Biochemist: The target is a ribosomal-protein-alanine N-acetyltransferase from unclassified Deltaproteobacteria.

Target sequence: MNCQGLRVTPLDHSDLAPVAAVEQTLADSWSRHGLEAELAQPAGWQLVVRTTDGGAVLAYVFGRTVTDEGEILRLAVLPTARRRGVGSFLLRYLLDLLGRQGVRVCHLEVRAGNHGAIRLYEKMGFTVSGRRRAYYAVPPEDAVLMTKQPRQGEQA

Starting nanobody, numbered sequentially: EVQLVESGGGLVQPGGSLRLSCTASGMIGDILFMGWYRQAPGNQRELAATIYSDGDTDYADSVKGRFTISRDKNTVYLQMNSLKPEDTAVYYCHLAIFPSGDSGYLYWGQGTQVTVSS

Backbone model:
């Protein structure tokens, strides 16, 4: 029996138009220009999740690695793709990939009221590591800082 | 291509048990995780249980203590004990793989029906 599935790949320039369209529907959206600039970052990594049959963008993540520390700068899952495991798939794939590349610590910031994302990150082994007041401007909101560290004896 | 074969569903009385299995075949490479999502009629699909390549597990709160997930090679098992009517759903095997290169894949099976009814 053939399974219809999802594929995660490096995000490339041909993905920018559909990703920018999704960004326009989200809070704290990045501009097309910002997406292009981030794609060009030497330390950056970017992944996109598409359907294997049609290539529709369902999720994406932007981040950077410096030495052995990673940072998730943007993670988005389309509303129509939520609760189907797409966020978990993307995030677990990313964390495994970063671990294989020698990343020992991963950080992120998230709106304090985004309980769904915080819960997802906690399930992936992130813990709250701090808080920044009024970090987000529109609307004003604190950021919760989250960090995932390897357990003792895991990959170096 | 990847194929998932699910089995073990059926009709059971409240308080009963079932054991689901799902075997992955084809060009699977490294397994990132396997598990089950479930969908009751009229509801959205939700996680039931996942087991990761490092042996870590994740369970929905509604099934913790009653369901146990385990894996042997390319086969994942879900032992479901103390079943309740609210566990009635189609259970979909899911598989995440990293076969080679810089791509990953997430697949779902066709589903197996679990019905808990007196």

Structural biologist: Every structure here is predicted, and effects on binding are computed from those models rather than measured.

Biochemist: The first trial pairs G101E and S103E in CDR3. Gly101 has no steady contact, and Ser103 hydrogen-bonds to the target's Arg7. What happens?

Structural biologist: Predicted affinity is higher, and this becomes the working design. Glu103 forms a salt bridge with Arg7, Glu101 rests against the target's Leu97, and the backbone at 100, 101 and 103 hydrogen-bonds to its Tyr93. The binder's Asp102 loses its contacts. Charge pairing and a reseated loop probably help, though neither swap can be credited alone.

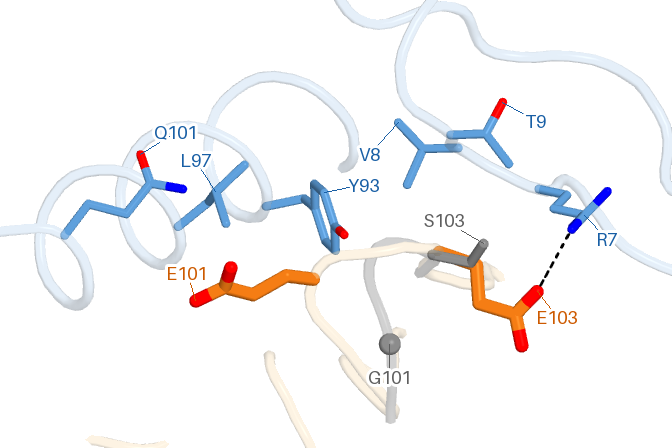
G101E and S103E near the target's Arg7, Tyr93 and Leu97, with old side chains gray, new ones orange and target residues blue. Only one of the repeated predictions is pictured each time, with dashes for its possible hydrogen bonds; the text counts only contacts that most of the models share.

Biochemist: What about D58V with E101D? Asp58, in CDR2, forms a salt bridge with the target's Lys123, while Glu101 touches its Tyr93 and Leu97.

Structural biologist: The modelled interaction gets weaker. Both new residues only graze those partners. The missing charge at 58, the shorter reach at 101, or both could be responsible.

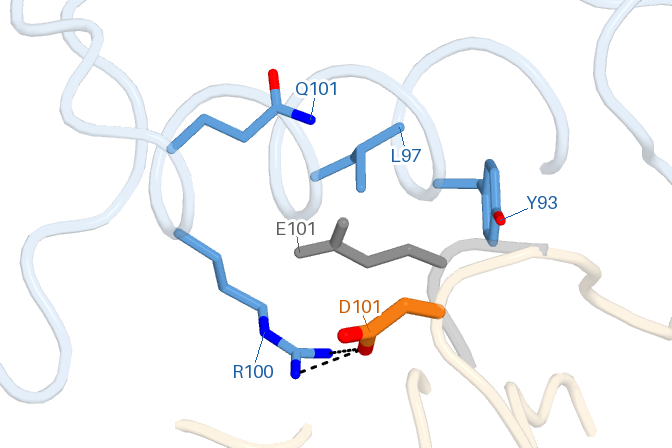
E101D beside the target's Tyr93 and Leu97.

Biochemist: Next come Y52D and S100D. Tyr52, in CDR2, lies against the target's Arg92 and Met124, and Ser100 has its backbone bond to Tyr93.

Structural biologist: Predicted affinity decreases sharply. Asp52 pairs with the target's Arg151, but Asp100 has no steady contact, and the binder's Asp54 loses its salt bridge to Arg92. The new charge pair may be a poor substitute for the ring's packing, although this trial cannot separate the swaps.

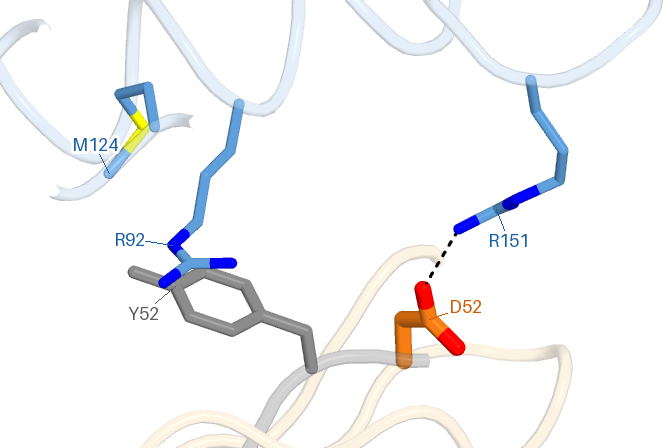
Y52D with the target's Arg92, Met124 and Arg151.

Biochemist: Ala96, in CDR3, sits against the target's Phe89. How does A96I fare?

Structural biologist: It ranks far lower, and the model cannot place the nanobody with confidence. I suspect there is room for a methyl group here but not for a branched chain.

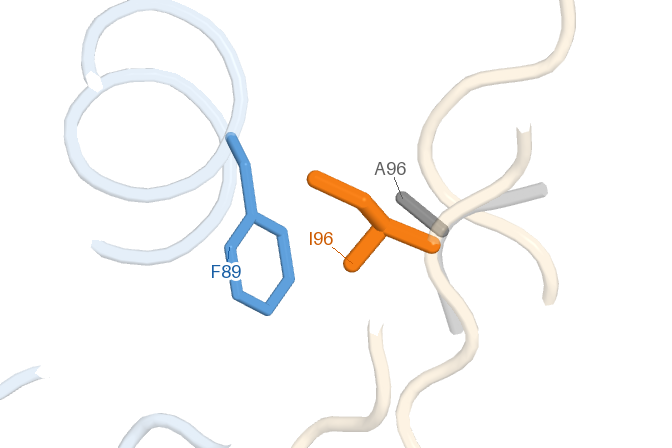
A96I laid onto the earlier design's pose, beside the target's Phe89.

Biochemist: Take E103D with Y105D. Glu103 engages the target's Arg7 and Tyr93, while Tyr105 hydrogen-bonds to Arg7 and leans on it and on Thr52.

Structural biologist: The pair is expected to reduce affinity greatly, and no reliable pose emerges. Shortening one Arg7 partner while removing the other's ring may undermine that patch.

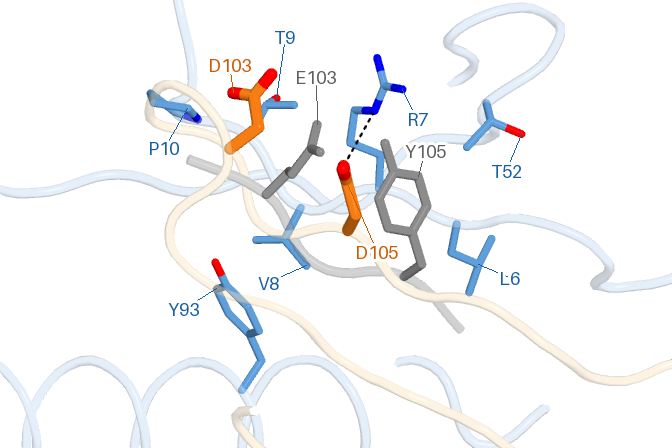
E103D and Y105D near the target's Arg7, Thr52 and Tyr93.

Biochemist: And E103D alone, changing the residue that holds Arg7 and Tyr93?

Structural biologist: Predicted affinity is again much lower, so Y105D is not needed for a large loss. Asp103 keeps the salt bridge and touches the target's Thr9, but the backbone bonds from 100 and 103 to Tyr93 disappear. The shorter acid probably pulls the loop out of position to reach Arg7.

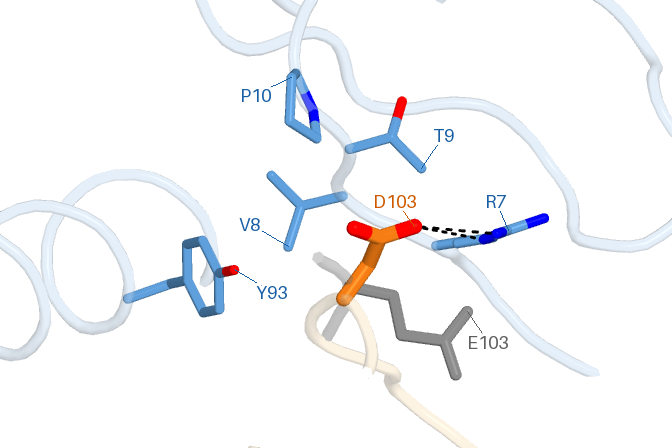
E103D near the target's Arg7, Thr9 and Tyr93.

Biochemist: CDR3's Phe98 covers Tyr93, Asp96, Leu97 and Arg100 on a target helix. What does F98L do?

Structural biologist: Predicted affinity decreases. Leu98 reaches only Tyr93, and the binder's Ser100 and Glu101 each lose a contact. Leucine is hydrophobic too, but seems too small to span this surface.

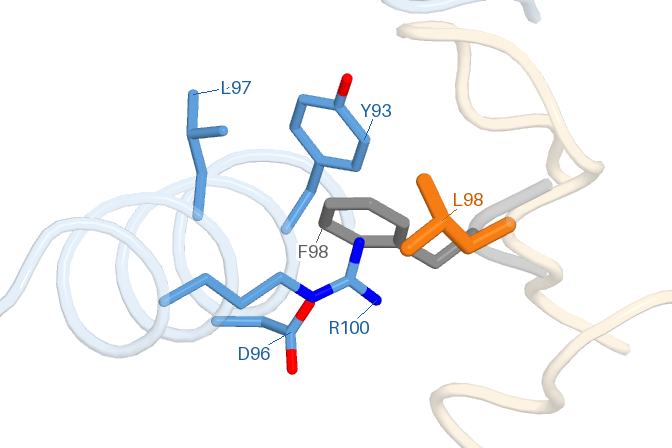
F98L facing the target's Tyr93, Asp96, Leu97 and Arg100.

Biochemist: Gly104 shares a backbone hydrogen bond with Val8, on a target strand. What comes of G104Y?

Structural biologist: It ranks much lower, with no dependable pose. Close backbone pairing may leave no space for a ring, or may need a conformation that glycine adopts more easily.

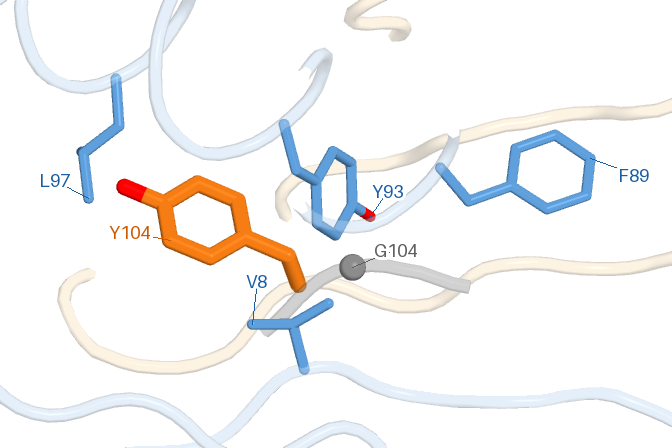
G104Y near the target's Val8, Phe89 and Tyr93.

Biochemist: In CDR1, Asp30 forms a salt bridge with the target's Arg100. How about D30E?

Structural biologist: The modelled interaction weakens. The bridge survives, but the binder's Phe98 loses touch with the target's Asp96, and Ser100 loses its bond to Tyr93. The extra length may nudge CDR3 aside.

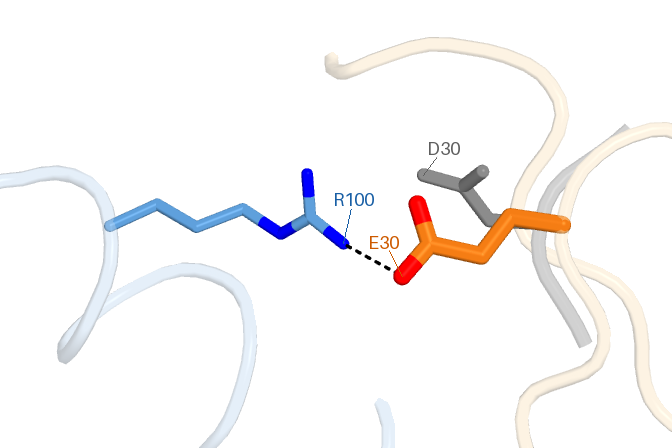
D30E beside the target's Arg100.

Biochemist: Tyr107, late in CDR3, touches the target's Cys3. What follows from Y107H?

Structural biologist: The design ranks far lower, and its placement becomes uncertain. So modest a contact does not explain so large a drop.

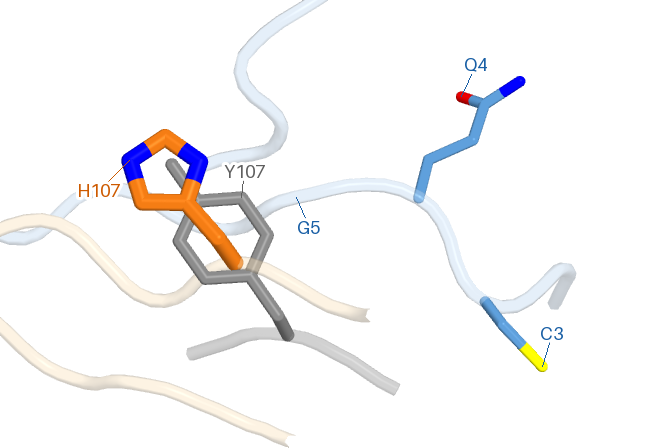
Y107H near the target's Cys3, Gln4 and Gly5.

Biochemist: Pro99, also in CDR3, makes no steady contact with the target. What about P99V?

Structural biologist: Predicted affinity increases greatly, and this is now the working design. Val99 makes no steady contact either, and the binder's Gln44 even loses a hydrogen bond to the target's Arg83, so contacts do not account for the gain. Removing proline's backbone constraint may let the loop settle more comfortably.

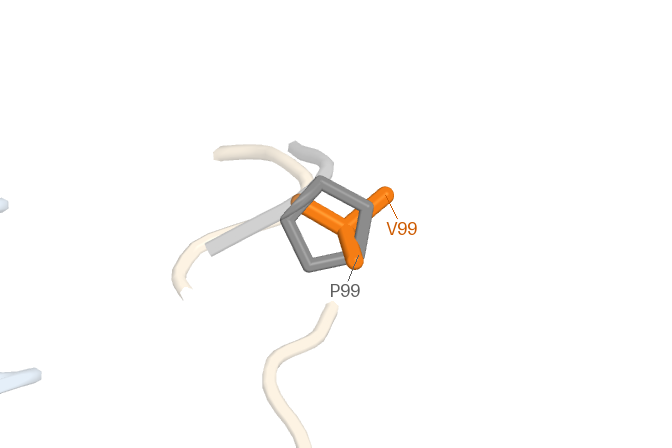
P99V, with no target residue close enough to be drawn.

Biochemist: CDR2's Asp56 has a salt bridge to the target's Arg151. How does D56L compare?

Structural biologist: Predicted affinity is about the same, so Asp56 stays. Leu56 gives up the bridge and just brushes the target's Arg92 and Lys123. That charge pair appears dispensable, perhaps because the binder's Asp54 also serves Arg151.

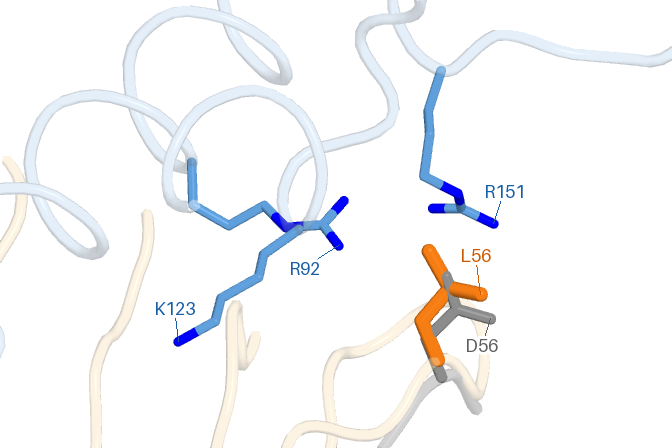
D56L among the target's Arg92, Lys123 and Arg151.

Biochemist: Tyr105 still contacts the target's Arg7 and Thr52. What does Y105W do?

Structural biologist: It ranks about level and is not kept. Trp105 still lies against Arg7 but loses the hydrogen bond and the Thr52 contact. New contacts elsewhere, including the binder's Glu101 bonding to the target's Gln101, may compensate.

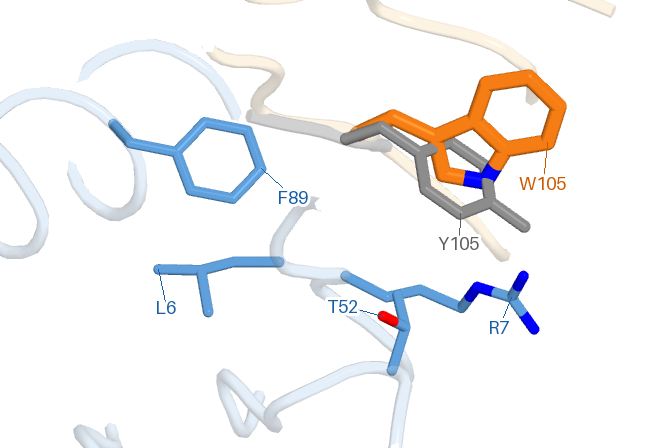
Y105W beside the target's Arg7 and Thr52.

Biochemist: CDR3's Leu106 pairs its backbone with the target's Leu6 and nestles against Leu6 and Phe89. And L106M?

Structural biologist: The modelled interaction is essentially unchanged, and leucine remains. Met106 preserves those contacts and adds the target's Gly85. Either hydrophobic chain seems to fill the space.

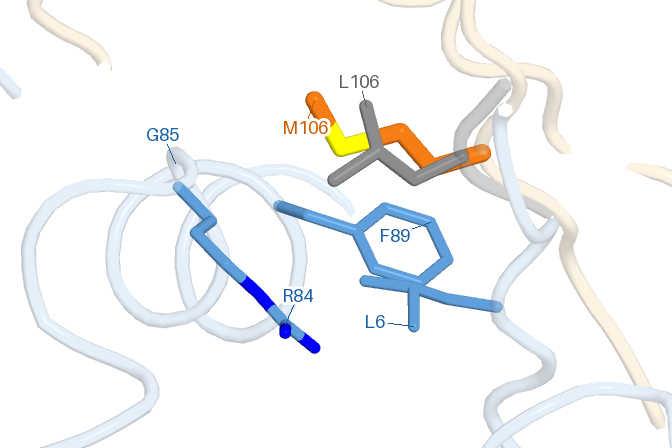
L106M with the target's Leu6, Gly85 and Phe89.

Biochemist: Now S100D by itself, where serine's backbone bonds to the target's Tyr93?

Structural biologist: Predicted affinity holds steady, and Ser100 stays. Asp100 keeps the bond, which needs no particular side chain. That points toward Y52D as the cause of the earlier drop, though the loop now carries Val99, so the comparison is imperfect.

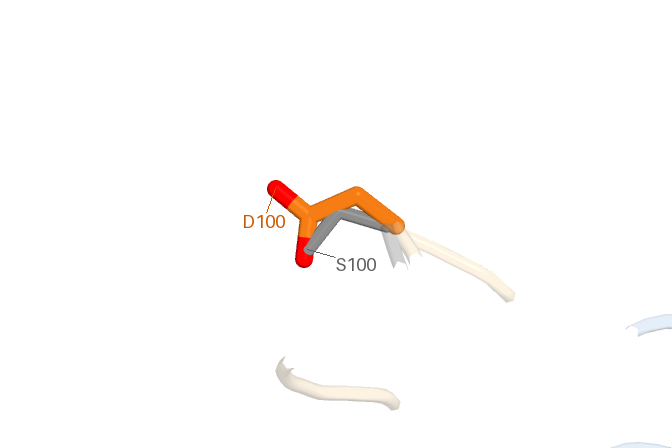
S100D, with no target residue near enough to be shown.

Biochemist: In the working design, Tyr107 only skims the target's Gly5. What about Y107I?

Structural biologist: The ranking hardly moves, and the swap is left out. Ile107 lightly touches the target's Gln4 and Gly5, so a ring seems unnecessary. Histidine may have been too polar, but it was tried alongside Pro99.

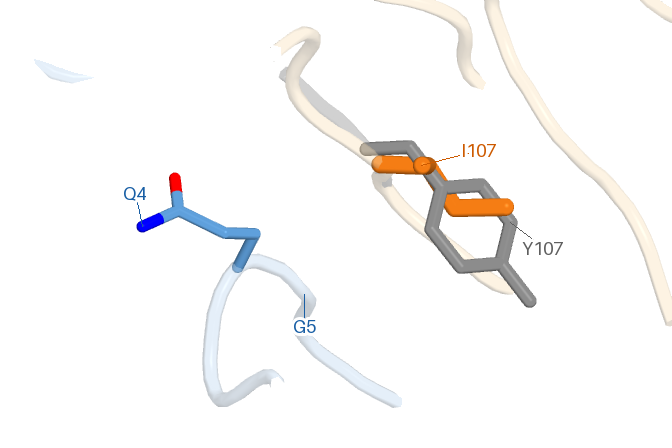
Y107I near the target's Gln4 and Gly5.

Biochemist: Which design is best overall?

Structural biologist: The one carrying P99V, G101E and S103E. It ranks far higher than the start, and its interface is predicted with confidence.

Final sequence: EVQLVESGGGLVQPGGSLRLSCTASGMIGDILFMGWYRQAPGNQRELAATIYSDGDTDYADSVKGRFTISRDKNTVYLQMNSLKPEDTAVYYCHLAIFVSEDEGYLYWGQGTQVTVSS

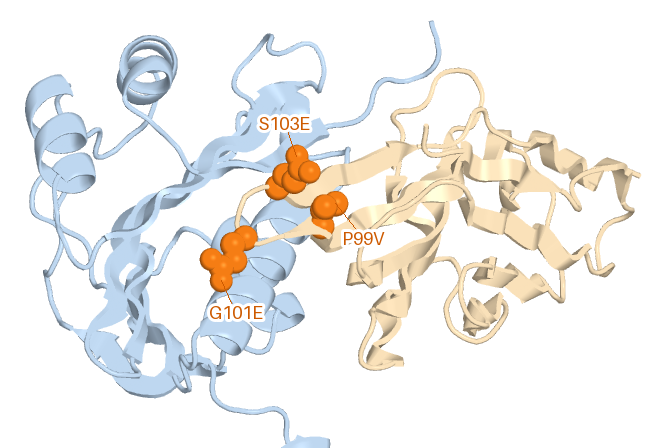
The final complex, with the target pale blue, the binder pale orange and side chains that differ from the start as orange spheres.

Biochemist: So what does this target want from a binder?

Structural biologist: The predictions favor a CDR3 that fits both the target's Leu6 to Val8 strand and its Phe89 to Arg100 helix. On the binder, that means small residues at 96 and 104, phenylalanine at 98, valine over proline at 99, tyrosine or tryptophan at 105, and leucine or methionine at 106.

Acids facing the target's arginines need the appropriate length: glutamate at 103 for Arg7, aspartate at 30 for Arg100. Tyr52, Asp58 and Glu101 are worth keeping, though the evidence comes from paired swaps. Binder positions 56 and 100 tolerate the changes tried, and 107 accepts isoleucine. The models argue against bulk at 96 or 104, a smaller side chain at 98, histidine at 107, and swaps that keep a salt bridge while loosening the loop's hold on the target's Tyr93.